# Editing a minibinder against a Vibrio HPt domain

The target is an HPt domain-containing protein from Vibrio, and the sequence used here may cover just one domain of it. HPt domains relay phosphoryl groups in bacterial signalling.

Target sequence: MQEDLERLRDTKPERAASLQIIHRIKGGLSSIGHFPLEQLIKVEENELKAGNNNVEQTNLNTIKLISHSVESIEDWLNINGVGN

The binding site is a largely helical surface with nonpolar side chains, some charged ones and a few loop residues. The binder was a 94-residue miniprotein.

Starting binder: SEFKKEVKKAKKSKRVREALDRMIELLEEAGIDAFDSEEIDDELEEILSTYSEAEVMVLMKFVIEKIRESDDIEDKLLLLFLLAFLLEYHAENN

Structure prediction before any mutation:
Amino acid sequence: MQEDLERLRDTKPERAASLQIIHRIKGGLSSIGHFPLEQLIKVEENELKAGNNNVEQTNLNTIKLISHSVESIEDWLNINGVGN
Amino acid sequence: SEFKKEVKKAKKSKRVREALDRMIELLEEAGIDAFDSEEIDDELEEILSTYSEAEVMVLMKFVIEKIRESDDIEDKLLLLFLLAFLLEYHAENN
Repeated sequence: MQEDLERLRDTKPERAASLQIIHRIKGGLSSIGHFPLEQLIKVEENELKAGNNNVEQTNLNTIKLISHSVESIEDWLNINGVGN
Repeated sequence: SEFKKEVKKAKKSKRVREALDRMIELLEEAGIDAFDSEEIDDELEEILSTYSEAEVMVLMKFVIEKIRESDDIEDKLLLLFLLAFLLEYHAENN
């Protein structure tokens, strides 16, 4: 994974940044025991690594990942008494 | 409960809101390099080191609000990075 990031940083830095963010959110969700997004995260990782040139589809997948991540973390906050 | 009282206090805290603004400004100044920077991670941890568990979790709530308010995918990604950082920080320290 780290070698993939270094290679992308040289050629496609915006993709490397997105991949790093995805790795960070995956780690964060795992640290609180939330794994429901694992398949969505894996799809996005593979698309970024493969260099898929369909920018519109990549943006749609990124928006979906953002929305689902936010929902998962918000649910966790509510369970822990930080809700409304 | 004591934690719920801390949460309510944190939601009204100017100091917590100022921390949010400071962290966002730090990431905006660093740009794309922030996402893989030990220096940025250290600066964020230093800011957070003076805040309680309840305050860090309220910061997560505030970041979520900003993600939903944003119309820009790049801004959402910056905020998502911060949200992930807060979550990891919470797990490592609690």

At the outset, the binder's fourth and fifth helices supplied most of the contacts, helped by its first helix and a loop. Each trial edited the working design, the best one so far, and was judged against it. All structures and outcomes here came from prediction, and none was measured in a lab.

## Trial 1: Ile73Leu and His90Asn

Ile73Leu with His90Asn left predicted binding about the same. On the binder's fifth helix, Ile73 had touched the target's Asn59, Thr62 and Ile63, while leucine kept only Asn59. Asn90 hardly reached the target's Trp76, where histidine had rested. These contacts seemed dispensable, but the starting design stayed in place.

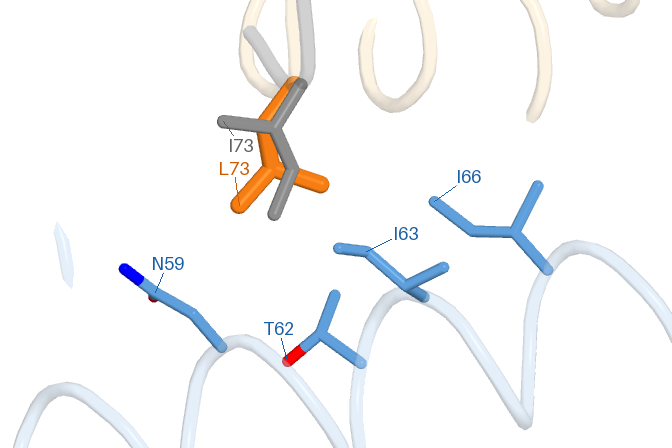
Ile73Leu beside the target's Asn59, Thr62, Ile63 and Ile66, with the old side chain gray, the new one orange and target residues blue. Dashes in these pictures mark polar contacts in a single prediction; some don't hold up in repeat predictions, and the text doesn't count them.

## Trial 2: Lys5Arg and Leu77Gly

With Lys5Arg and Leu77Gly, the binder was predicted to bind worse, and both were dropped. Neither residue at binder position 5 held a lasting contact. Leu77, on the fifth helix, had lain against the target's Ile21, Thr62 and Ile66, whereas glycine only grazed Ile21. Glycine removes nonpolar surface and tends to loosen helices, making it the likelier cause.

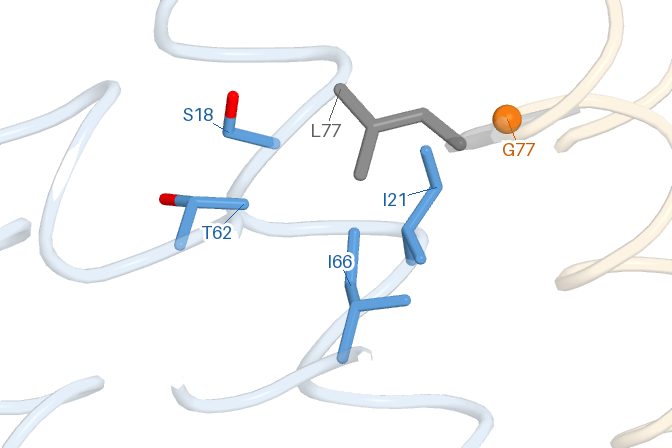
Leu77Gly with the target's Ser18, Ile21, Thr62 and Ile66.

## Trial 3: Leu87Tyr and Glu88His

The predicted effect of Leu87Tyr and Glu88His was positive, and this became the working design. Near the end of the fifth helix, Tyr87 kept leucine's contacts with the target's Ile73 and Trp76 but left Gly28 and Ile32. Glu88 had formed a salt bridge with the target's Arg24; His88 instead lay against the target's Ile32 and hydrogen-bonded to its backbone.

The binder also shifted, and its loop residues Asp33 and Phe35 now met the target's Arg24. The gain may have come from either edit or from the new arrangement as a whole.

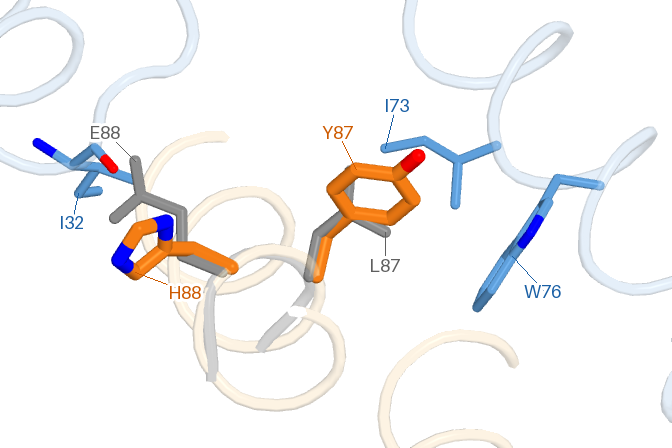
Leu87Tyr and Glu88His with the target's Ile32, Ile73 and Trp76, the old binder laid onto the new pose.

## Trial 4: Lys61Phe and Ile73Met

Lys61Phe and Ile73Met had a strongly negative predicted effect and were discarded. On the fourth helix, Phe61 traded lysine's contact with the target's Val82 for Gly83 and Asn84. Met73 kept the target's Ile63 but lost Asn59 and Thr62. Leucine had shed contacts here without evident cost, so that loss alone did not explain the drop.

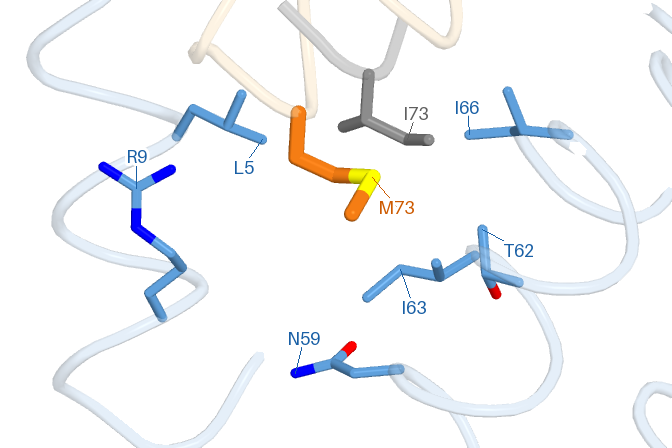
Ile73Met with the target's Leu5, Arg9, Asn59, Thr62, Ile63 and Ile66.

## Trial 5: Asp36Gln

Asp36Gln was predicted to bind far worse and was not kept. In the working design, this binder loop aspartate formed a salt bridge with the target's Arg24. Neutral glutamine could not supply that charge and merely brushed the target's Gly27. The binder's Phe85 and His88 also came off the target's Ile32, suggesting that the bridge helped hold the wider pose.

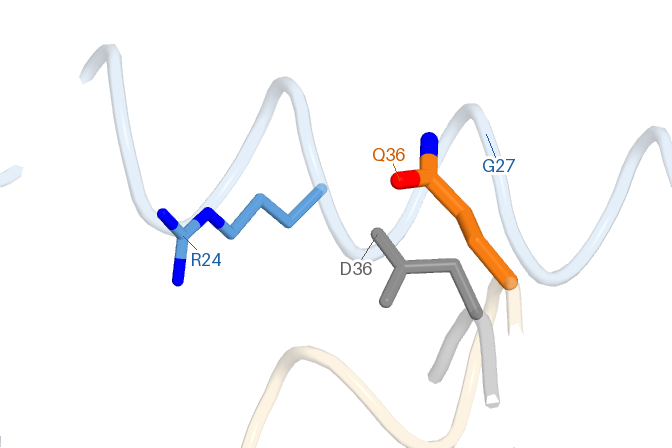
Asp36Gln with the target's Arg24 and Gly27.

## Trial 6: Lys11Arg and Phe35Tyr

For Lys11Arg with Phe35Tyr, the predicted effect was strongly negative, so the working design stood. Arg11, on the first helix, kept lysine's hydrogen bond to the target's Val82 backbone and added one to Gly83, while leaving Asn84. Tyr35 still lay on the target's Arg24 and Ile25 and gained a backbone hydrogen bond with Gly28. These contacts offered no clear explanation.

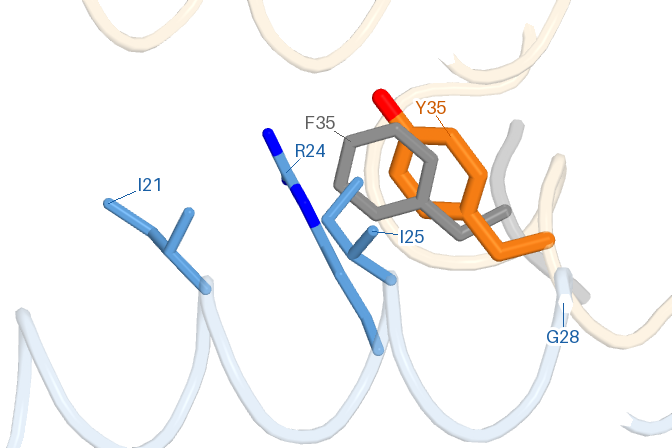
Phe35Tyr with the target's Ile21, Arg24, Ile25 and Gly28.

## Trial 7: Lys76Ala and Leu77Thr

Lys76Ala and Leu77Thr gave a binder predicted to bind much worse, and were set aside. Binder position 76 only skimmed the target's Ile66 before and after. Leu77 had spanned the target's Ile25 and Ile66; the shorter, more polar threonine touched Ile21 and Ile25 but missed Ile66. The binder's Asp33 also lost its bridge to the target's Arg24. Threonine probably filled this nonpolar patch poorly, though it was not tested alone.

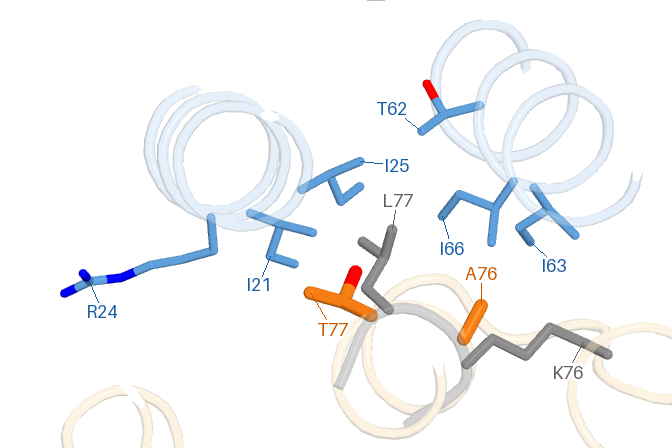
Leu77Thr and Lys76Ala with the target's Ile21, Arg24, Ile25, Thr62, Ile63 and Ile66.

## Trial 8: Ile64Asn

The predicted effect of Ile64Asn was negative, and isoleucine stayed. From the fourth helix, it had contacted the target's Val70, Ile73 and Glu74. Asparagine kept Val70 and Ile73 and added a hydrogen bond to the Val70 backbone. That bond probably did not repay the cost of placing a polar amide against nonpolar side chains.

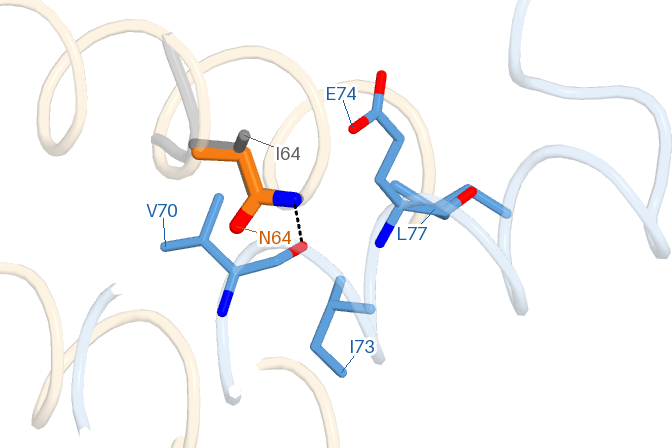
Ile64Asn with the target's Val70, Ile73, Glu74 and Leu77.

## Trial 9: Ala84Ile

Ala84Ile was predicted to bind better and joined the working design. Alanine, on the fifth helix, had touched only the target's His34, while isoleucine also reached the target's Leu29 and Ile32. The binder's His88 switched its hydrogen bond from the target's Ile32 backbone to His34. The larger side chain plausibly filled nonpolar space that alanine had left open.

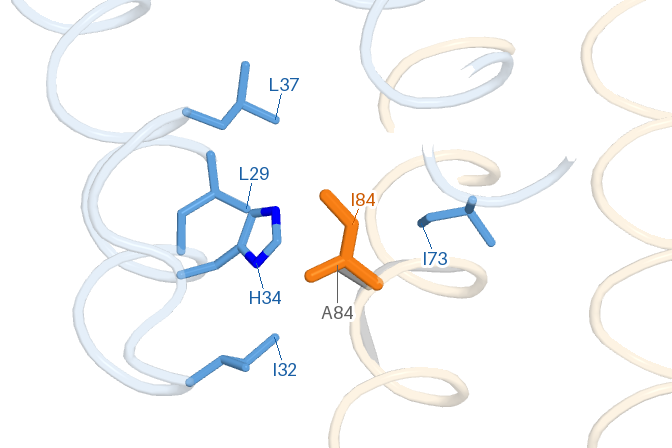
Ala84Ile with the target's Leu29, Ile32, His34, Leu37 and Ile73.

## Trial 10: Ile67Met and Leu77Val

Together, Ile67Met and Leu77Val had a large negative predicted effect and were rejected. Met67, on the fourth helix, touched the target's Val70 just as isoleucine had. Leu77 had by now reached the target's Ile21, Ile25, Thr62 and Ile66, but valine held only Ile25. Being nonpolar was apparently not enough without leucine's reach, although methionine may have shared the blame.

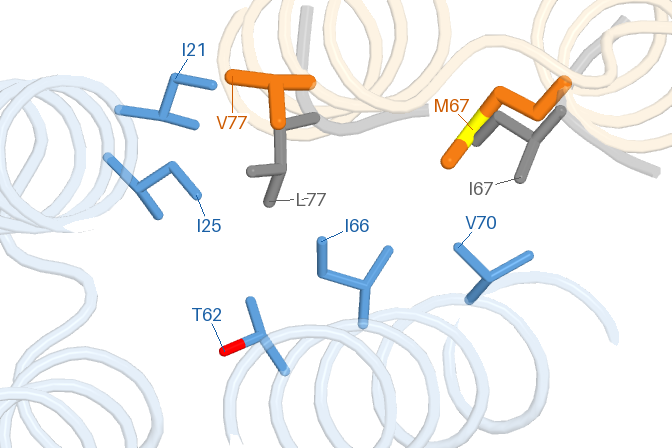
Leu77Val and Ile67Met with the target's Ile21, Ile25, Thr62, Ile66 and Val70.

## Trial 11: Lys61Glu

Lys61Glu was neutral for predicted binding, so lysine remained. Both side chains made only glancing contact with the target's Leu77, Val82 and Asn84, and glutamate also skimmed Gly83. With no salt bridge at stake, the sign of the charge seemed to matter little.

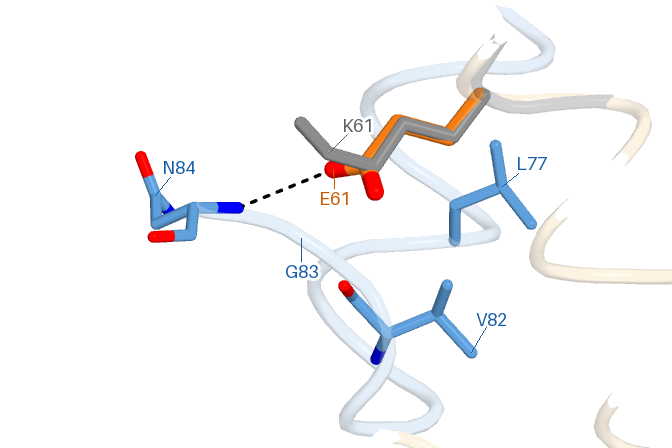
Lys61Glu with the target's Leu77, Val82, Gly83 and Asn84.

## Trial 12: Val58Ile and Lys76Arg

Val58Ile and Lys76Arg made no appreciable predicted difference and were not adopted. Ile58, on the fourth helix, settled against the target's Val82, which valine had only grazed. Arg76 exchanged lysine's contact with the target's Ile66 for light touches on Ile63 and Ile66. These conservative changes may have been unimportant or may have cancelled out.

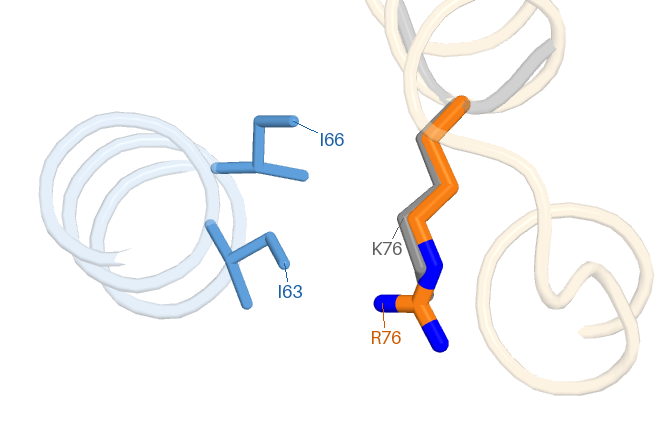
Lys76Arg with the target's Ile63 and Ile66.

## Trial 13: Glu74Asn

Predicted binding was essentially unchanged by Glu74Asn, and the binder kept its glutamate. Either side chain rested on the target's Ile21 from the fifth helix. That nonpolar partner presumably had no use for the charge.

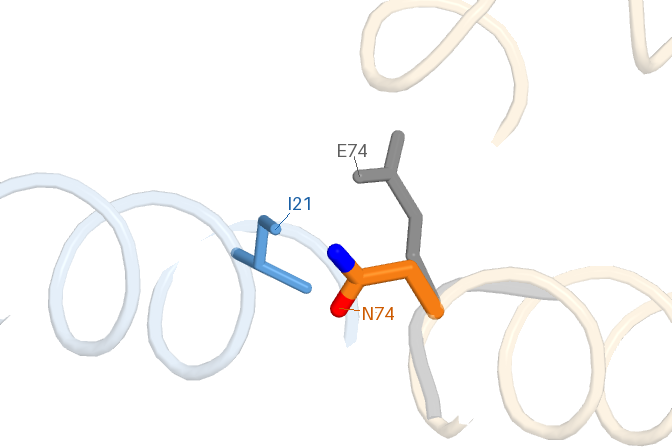
Glu74Asn with the target's Ile21.

## Trial 14: Phe35Met and Tyr87Arg

The binder with Phe35Met and Tyr87Arg was predicted to bind far worse and went no further. In the loop, Phe35 had covered the target's Ile21, Arg24 and Ile25, while methionine retained only Ile25. Arg87 kept the target's Trp76 but lost its Ile73, and the binder's His88 left the target's His34. Each edit removed a broad aromatic face, and either could have caused the drop.

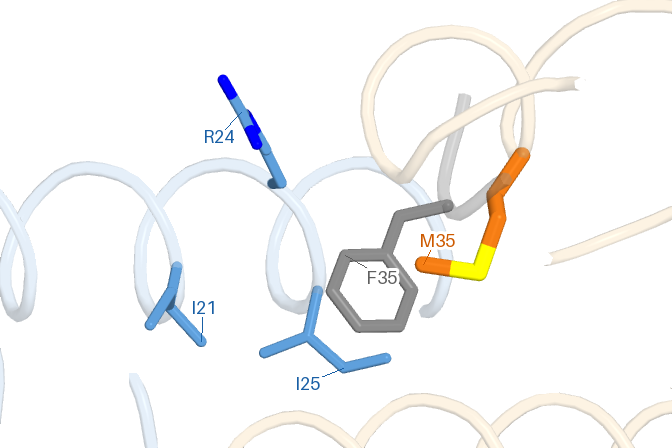
Phe35Met with the target's Ile21, Arg24 and Ile25.

## Trial 15: Leu77Glu

On its own, Leu77Glu had a sharply negative predicted effect, and leucine was retained. Glutamate touched the target's Ile21 and Thr62 but lost Ile25 and Ile66. The pose shifted, with the target's Arg24 gaining a bridge to the binder's Asp41 and losing the one to Asp33. A carboxylate among isoleucines is costly to strip of water, and it probably could not replace leucine's packing.

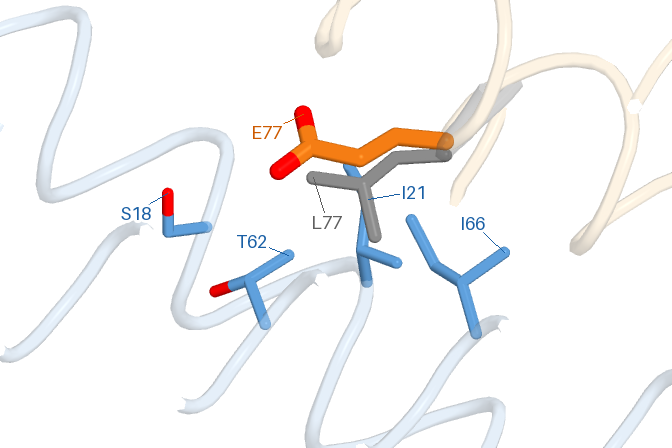
Leu77Glu with the target's Ser18, Ile21, Thr62 and Ile66, the old binder laid onto the new pose.

## Trial 16: Glu74Phe and Leu80Phe

Glu74Phe with Leu80Phe was predicted to bind worse, and neither was carried forward. Phe74 stayed on the target's Ile21. Phe80, on the fifth helix, added the target's Leu37 and Ser69 to leucine's contact with Ile66. However, the binder's Ile73 and Leu77 left the target's Thr62, and its His88 lost the hydrogen bond to the target's His34. The added bulk may have nudged the helix out of place.

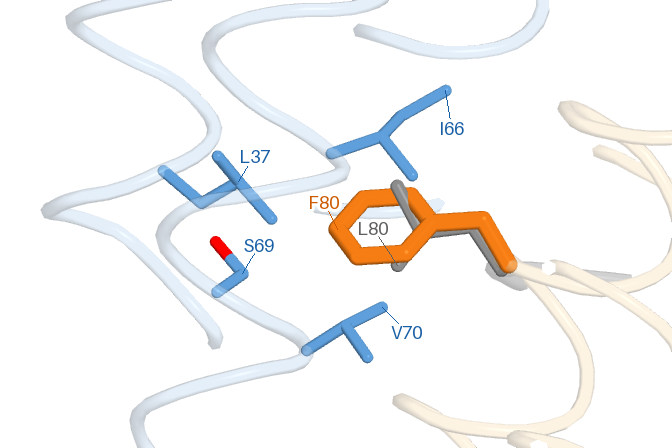
Leu80Phe with the target's Leu37, Ile66, Ser69 and Val70.

## Trial 17: Met57Ser

Met57Ser left the prediction roughly level, and methionine stayed. From the fourth helix, it had touched the target's Trp76, Leu77, Asn80 and Val82, whereas serine reached only Val82. The contacts did not explain why so much packing could go at so little cost.

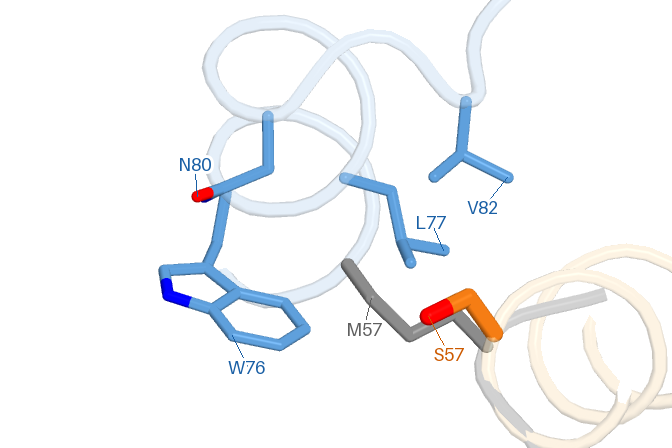
Met57Ser with the target's Trp76, Leu77, Asn80 and Val82.

## Trial 18: Phe85His and His90Asn

The predicted effect of Phe85His and His90Asn was negligible, so the working design was unchanged. On the fifth helix, His85 preserved phenylalanine's contact with the target's Ile32, perhaps because it also offered a flat ring. Asn90 again all but lost the target's Trp76.

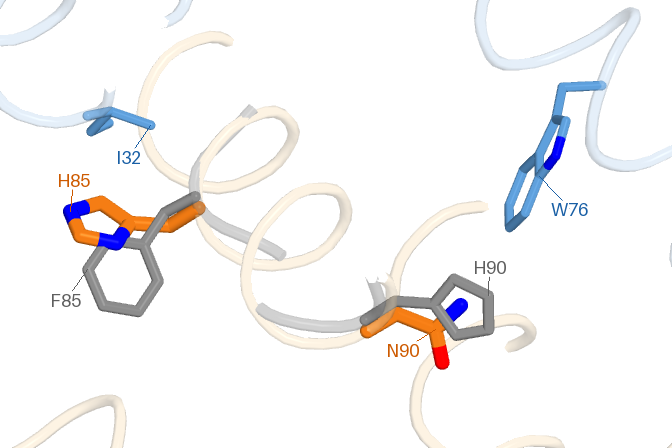
Phe85His and His90Asn with the target's Ile32 and Trp76.

## The final design

The best design came from trial 9 and carried Ala84Ile, Leu87Tyr and Glu88His. It was predicted to bind far better than the starting binder, with a confidently modelled interface.

Final binder: SEFKKEVKKAKKSKRVREALDRMIELLEEAGIDAFDSEEIDDELEEILSTYSEAEVMVLMKFVIEKIRESDDIEDKLLLLFLLIFLYHYHAENN

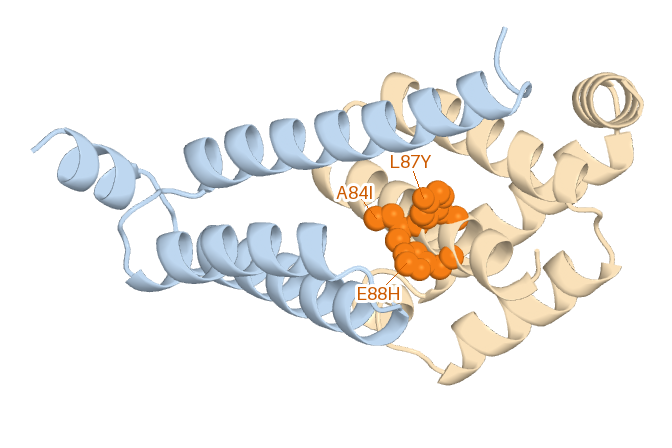
The final complex, with the target pale blue, the binder pale orange and side chains that differ from the start as orange spheres.

## What this target wants

The predictions favored well-fitted nonpolar side chains on the binder's helices: leucine at 77 against the target's Ile21, Ile25 and Ile66, isoleucine at 84 against its Leu29, Ile32 and His34, and isoleucine at 64 against its Val70. They also favored a negative charge at binder position 36, facing the target's Arg24.

With less certainty, since these were changed only in pairs, they favored the binder's Phe35 over the target's Ile21, Arg24 and Ile25, its Tyr87 against the target's Ile73 and Trp76, and its His88 beside the target's Ile32 and His34. Binder positions 57, 85 and 90 tolerated the substitutions tried, as did 61 and 74 when the replacement was polar.

The predictions argued against a smaller or charged residue at binder position 77, a polar one at 64, neutralizing Asp36, and adding rings at both 74 and 80. Extra contacts or hydrogen bonds were not enough in themselves to improve predicted binding.